Residue replacements in a nanobody designed against a DUF309 domain-containing protein

The target is a DUF309 domain-containing protein from Bacillales.

Target sequence: MHPYHHPLFVKFIVYFNENQDFFECHEVLEEYWKSLPNSDKQHPLTAFILLSTGMYHWRRRNFTGAEKTLQKAVLKFMNFKLHAPDFTEEIDMHQLIADAKLAFSQSKERSSFSPFPIHVSSATLASHVNEMVTSIELLPFGSDAVIHKHMLRDRSDILRKREEKKKSR

Starting nanobody, numbered sequentially along the chain: EVQLLESGGGLVQPGGSLRLSCAASGRIFGFNSMAWFRQAPGKERELVSEITRRGSTDYADSVKGRFTISRDNSKNTLYLQMNSLKPEDTAVYYCNAFRIVNDGLEVYWGQGTLVTVSS

Here is the predicted structure of the unmutated complex.
Amino acid sequence: MHPYHHPLFVKFIVYFNENQDFFECHEVLEEYWKSLPNSDKQHPLTAFILLSTGMYHWRRRNFTGAEKTLQKAVLKFMNFKLHAPDFTEEIDMHQLIADAKLAFSQSKERSSFSPFPIHVSSATLASHVNEMVTSIELLPFGSDAVIHKHMLRDRSDILRKREEKKKSR
Amino acid sequence: EVQLLESGGGLVQPGGSLRLSCAASGRIFGFNSMAWFRQAPGKERELVSEITRRGSTDYADSVKGRFTISRDNSKNTLYLQMNSLKPEDTAVYYCNAFRIVNDGLEVYWGQGTLVTVSS
Repeated sequence: MHPYHHPLFVKFIVYFNENQDFFECHEVLEEYWKSLPNSDKQHPLTAFILLSTGMYHWRRRNFTGAEKTLQKAVLKFMNFKLHAPDFTEEIDMHQLIADAKLAFSQSKERSSFSPFPIHVSSATLASHVNEMVTSIELLPFGSDAVIHKHMLRDRSDILRKREEKKKSR
Repeated sequence: EVQLLESGGGLVQPGGSLRLSCAASGRIFGFNSMAWFRQAPGKERELVSEITRRGSTDYADSVKGRFTISRDNSKNTLYLQMNSLKPEDTAVYYCNAFRIVNDGLEVYWGQGTLVTVSS
């Protein structure tokens, strides 16, 4: 099975595209990443986790967190595009990197949140995404429950804190 | 700091051609890539074309075969040749450049040049 056809990655696409639930994007991607025998910071999934985290921060007007996290995502995607062919045949990675660069630039300038979709290239992946959309109950687009989910569900800060509080170790 | 200035926009009939230029205030050879983006009224900014330092090019599906990106390092200028223009190509076109530095990115944008395709 192609890595992008995994249910958790398909859920990520649905959350990212349908209702911009970036918190759930992060959660399902982290679950997927941790389930792999070779999970480390160099794994390509970490770029998608960082993108999700950056978009979450940007929508909540945490421009400093968005800028820092989106920058890391872009750098990882750049390596990814050159060295991860399994991903490039399923998703328009060129468009994704361009959108992430724009998001980084706009968050650095403290511009208003401007979302973008992930463009699916493969018919098989598109079929999986469409099927998943019908099976998941999505929170309403733009609702407080989506935008401020970490405040409502607690502990979503763990990944952000790992990144920011290195000296406490 | 590098500044980017677009020119060459204007009004053109469907099927016509325009050539956009983006003049940089510094050397463009050091950029990892340069690109053209566009933003149509009421839409998000989208990638049109990109060229890397080594000359590899890429195009949005909607413009493939009609648009050609190029650069002249000696003139520090990026170009976009736009042929067979359609009304849906109407947008503000932005020059973009980015460079990887140490542990970060430098991203530069021009102010944009308007292209209008209408009869």

All structures and effects described here come from computation, and none was measured in an experiment.

The first variant carries E50->N in CDR2 and underperforms the starting design in silico. The replacement exchanges a negative charge for a shorter, neutral amide. Neither design can be placed on the target with confidence, so no contact explains the difference. The starting design stands as the running best.

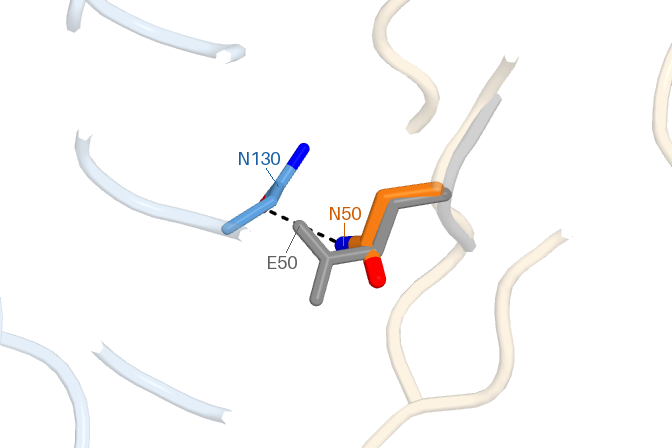
E50->N near target N130, with the earlier binder overlaid on the variant's pose (old side chain gray, new one orange, target residues blue). In every panel, a dashed line is a polar contact in that particular model; the text counts only contacts that most of the models share.

With E50->T in CDR2 and D103->L and G104->Y in CDR3, computed binding goes down. The variant gives up acidic groups and adds bulk to CDR3, but its position on the target remains uncertain, and the effects cannot be separated.

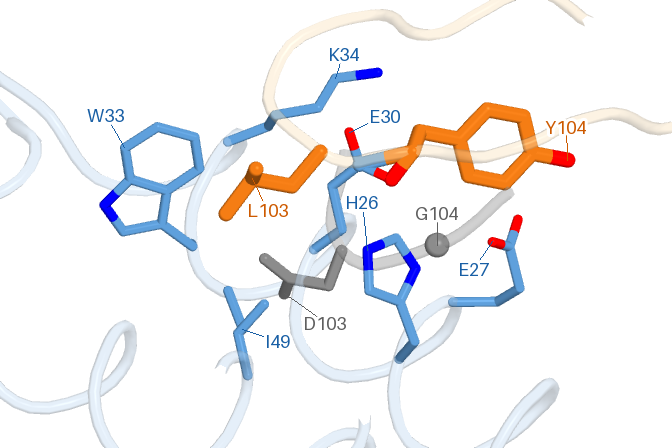
D103->L and G104->Y near target H26, E27, E30, W33, K34 and I49, with the earlier binder overlaid on the variant's pose.

Combining S33->Y in CDR1, D58->S in CDR2 and L105->G in CDR3 is predicted to weaken binding. Again there is no dependable pose from which to infer a cause.

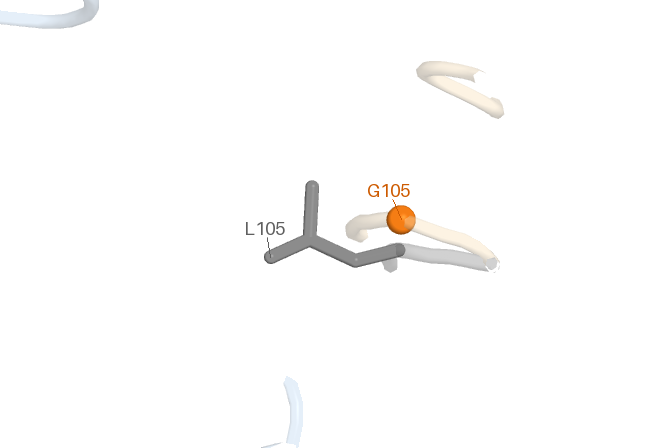
L105->G, with the earlier binder overlaid on the variant's pose and no target residue near enough to draw.

L105->M alone underperforms the starting design in silico. Methionine keeps the position hydrophobic while trading a branched side chain for a more flexible one, but the binding mode is still too uncertain to explain the loss.

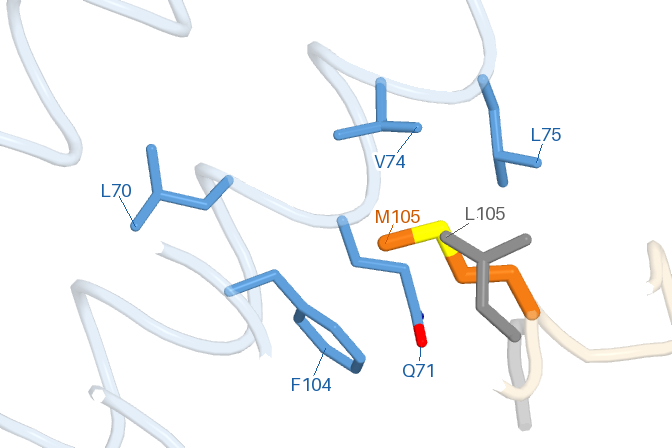
L105->M beside target L70, Q71, V74, L75 and F104.

D58->Y in CDR2 is predicted to strengthen binding. The nanobody now adopts a well-defined pose, in which Y58 rests against H94 on a target helix. An aromatic ring offers the histidine a broad packing surface that a short carboxylate lacks, which may help to settle the complex. This variant becomes the running best.

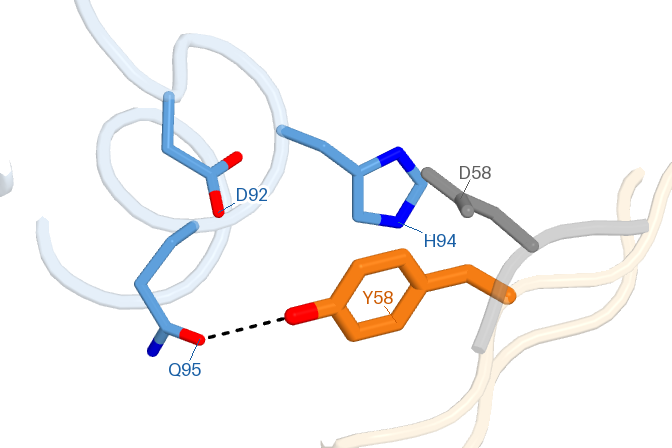
D58->Y beside target D92, H94 and Q95.

When L105->N is made in this background, computed binding goes down sharply. In the running best, L105 lies against Q71, V74, L75 and F104 of the target and makes a backbone hydrogen bond to Q71. With asparagine, the pose is no longer reliable. A polar amide is probably a poor match for this largely hydrophobic patch. Since methionine also lost ground, albeit in the starting design, leucine's shape may matter as well.

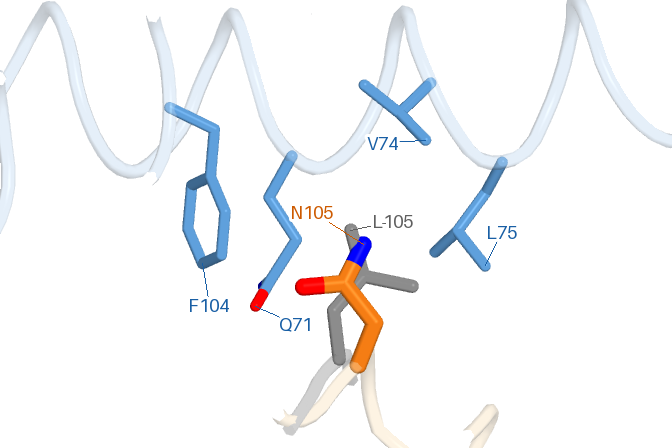
L105->N beside target Q71, V74, L75 and F104, with the variant overlaid on the earlier design's pose.

I100->N in CDR3 underperforms the running best by a wide margin in silico. I100 packs against target L75, whereas the variant has no well-defined placement. The two side chains are similar in size, which suggests that the loss of nonpolar character is what costs the contact.

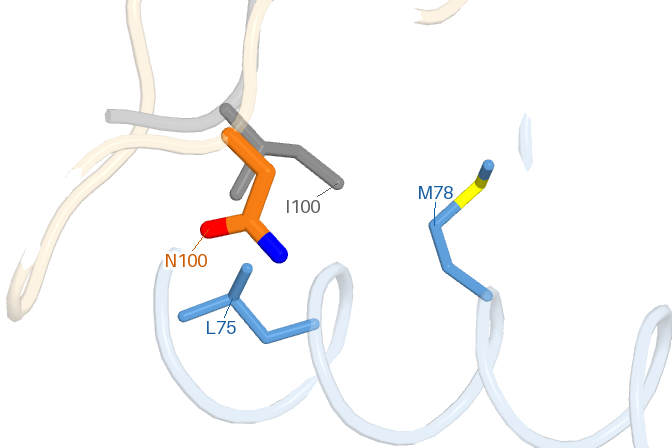
I100->N beside target L75 and M78, with old and new side chains shown.

F98->Q, also in CDR3, is predicted to weaken binding greatly. The F98 ring sits against V74, M78 and K101 of the target, and with glutamine the pose becomes uncertain. A flexible amide presumably cannot replace the ring's flat, nonpolar surface.

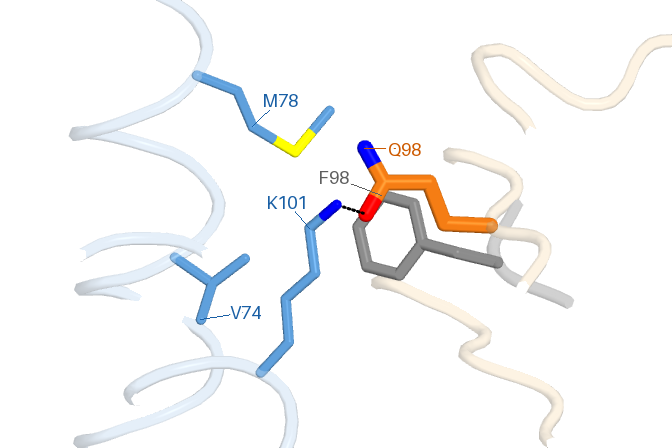
F98->Q beside target V74, M78 and K101.

For the variant with S33->I, F98->L and I100->Y, computed binding goes down steeply. In the running best, S33 only grazes target K101, while F98 and I100 cover the patch around target V74, L75 and M78. The variant has no reliable pose despite its largely hydrophobic replacements. Size and shape may therefore count here, although no single replacement can be blamed.

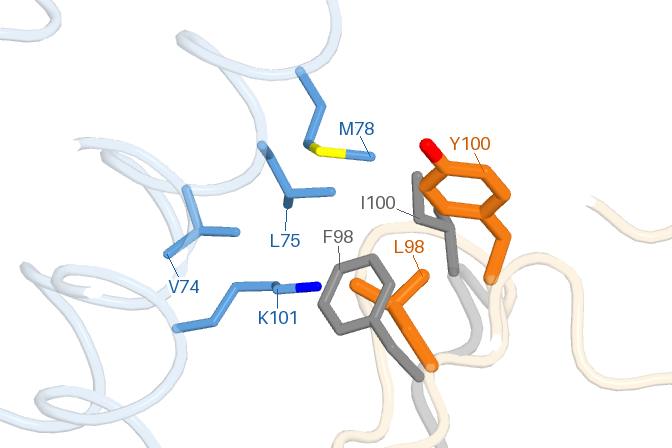
F98->L and I100->Y beside target V74, L75, M78 and K101.

G104->Q in CDR3 outperforms the running best in silico. Glycine makes only glancing contact with target Q71 and L75, whereas glutamine forms a hydrogen bond to Q71. Amide groups can both donate and accept such bonds, and the new one appears to outweigh the loss of packing between binder F98 and target V74. Q104 joins Y58 in the running best.

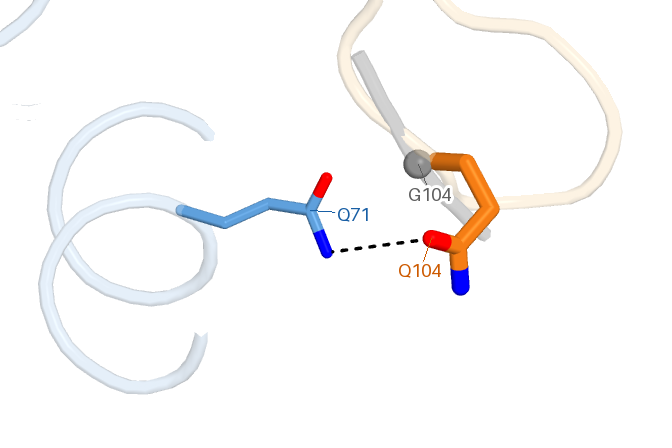
G104->Q beside target Q71.

Together, S33->E, D103->A and L105->S are predicted to weaken binding. The nanobody moves to a different pose. S33 had brushed target K101, but E33 packs and hydrogen-bonds with T46 and forms a salt bridge with K76. Position 103 leaves its light contact with target Q71 and L75 to pack against F23 and make a backbone hydrogen bond to E27. S105 gives up leucine's contacts with target Q71, V74 and F104, instead hydrogen-bonding to H26 and T53 and resting against the latter. These largely polar contacts apparently do not make up for the original site, and the variant is set aside.

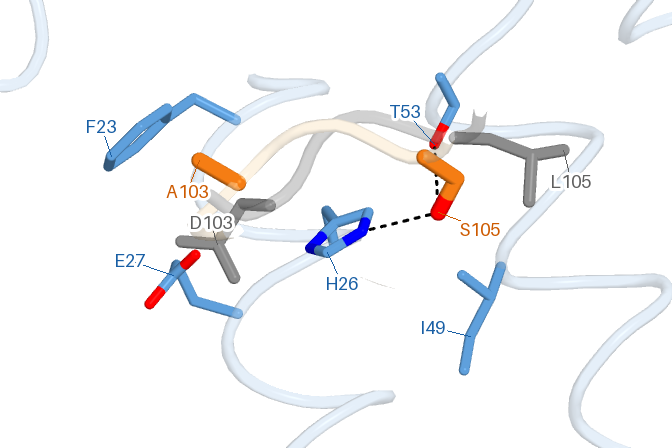
L105->S and D103->A near target F23, H26, E27, I49 and T53, with the earlier binder overlaid on the variant's pose.

With V107->L in CDR3, computed binding goes up. Valine packs against target F104, and the longer leucine keeps that contact while also reaching K101, whose side chain has a nonpolar stem suited to such packing. The added reach plausibly accounts for the gain, even though binder F98 loses contact with target M78. L107 is carried forward.

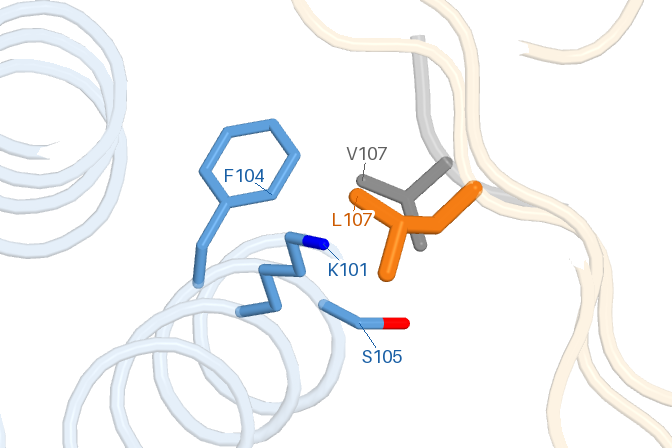
V107->L beside target K101, F104 and S105.

S33->K in CDR1 underperforms the running best severely in silico. Serine lies at the edge of contact with target K101, and with lysine the complex loses its defined pose. Repulsion between the two lysines is a possible cause. Crowding is another, as every variant with a larger residue at position 33 has fared worse, though only lysine was tried alone.

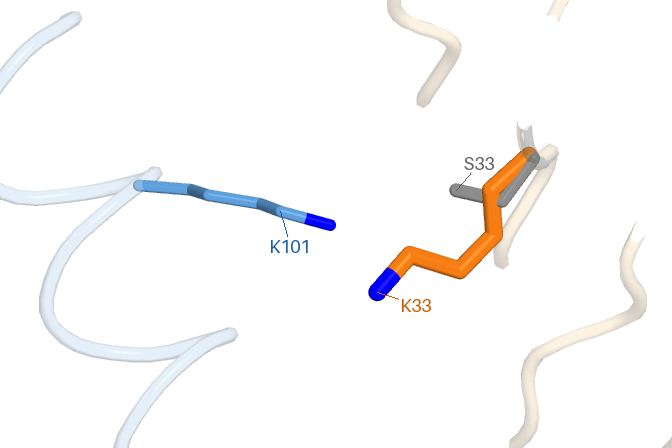
S33->K beside target K101, with the variant overlaid on the earlier design's pose.

The combination of I28->T in CDR1, T52->S in CDR2 and I100->V in CDR3 is predicted to strengthen binding. Positions 28 and 52 make no consistent contact with the target before or after. V100, although smaller than isoleucine, keeps the contact with target L75 and adds one with M78. Elsewhere, binder E50 gains a hydrogen bond to H94, Y58 gains one to Q95, and F98 returns to M78, while framework F37 parts from target A98. The nanobody seems to seat itself a little differently, but the gain cannot be assigned to one replacement. All three enter the running best.

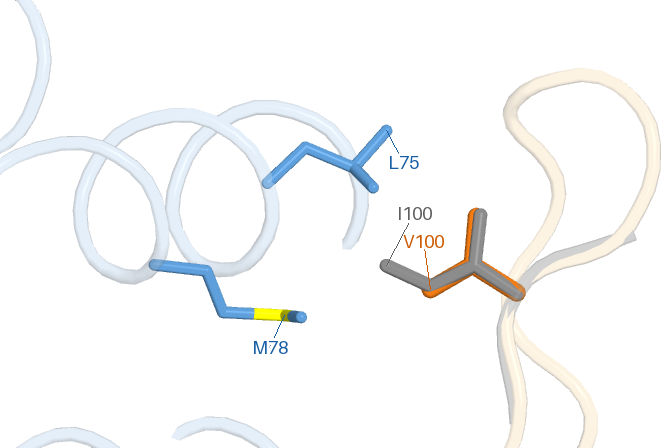
I100->V beside target L75 and M78.

F98->E underperforms the running best in silico. Glutamate forms a salt bridge with target K101 in place of the ring's packing against M78 and K101. Binder F37 regains target A98, but E44 loses its packing against S114, and the hydrogen bonds from E50 to H94 and from Y58 to Q95 disappear. As with glutamine, a polar side chain seems a poor substitute for the ring, even when its charge is complementary. F98 is retained.

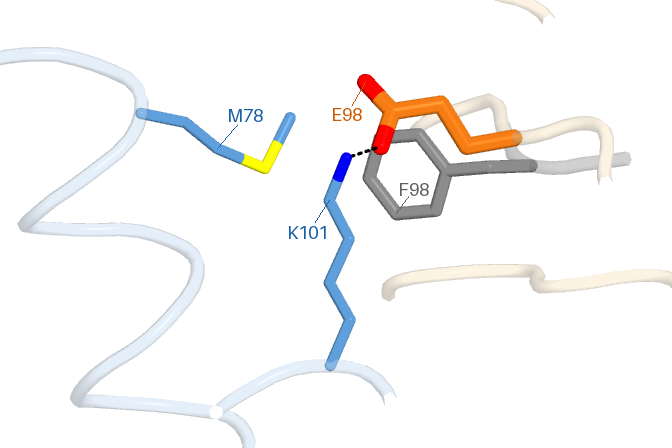
F98->E beside target M78 and K101.

The best design overall carries I28->T, T52->S, D58->Y, I100->V, G104->Q and V107->L. It far outperforms the starting design in silico and has a confidently predicted interface.

Final sequence: EVQLLESGGGLVQPGGSLRLSCAASGRTFGFNSMAWFRQAPGKERELVSEISRRGSTYYADSVKGRFTISRDNSKNTLYLQMNSLKPEDTAVYYCNAFRVVNDQLELYWGQGTLVTVSS

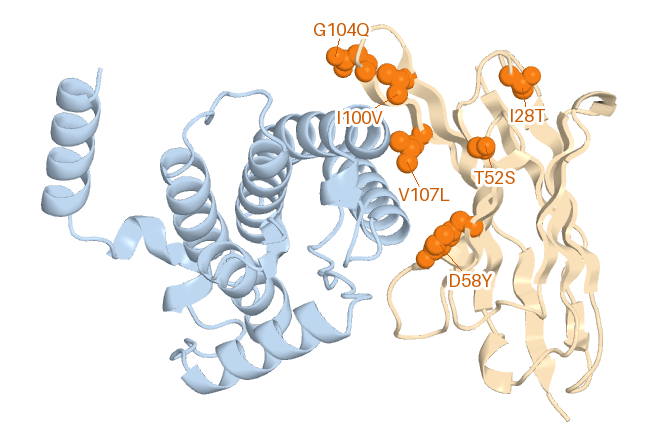
The final complex, with the target in pale blue, the binder in pale orange and side chains that differ from the start as orange spheres.

The predictions favor a binder that covers the helical surface formed by target V74, L75, M78, K101 and F104 with well-fitted nonpolar side chains. CDR3 provides these through an aromatic ring at 98, a compact branched residue at 100 and leucines at 105 and 107. The framework extends the packing, with F37, R45 and W109 against target L102 and L47 against target A98.

Polar partners are favored around this core. Binder Q104 and the backbone of L105 hydrogen-bond to target Q71. Tyrosine at 58 suits target D92, H94 and Q95, packing with its ring and hydrogen-bonding to D92 and Q95. Acidic E50 pairs with target H94 and K101, while E44 and W109 hydrogen-bond to target S114 and S105, respectively. The predictions disfavor polar side chains at binder positions 98, 100 and 105, the loss of the glutamate at 50, and lysine at 33, where the small serine is best kept.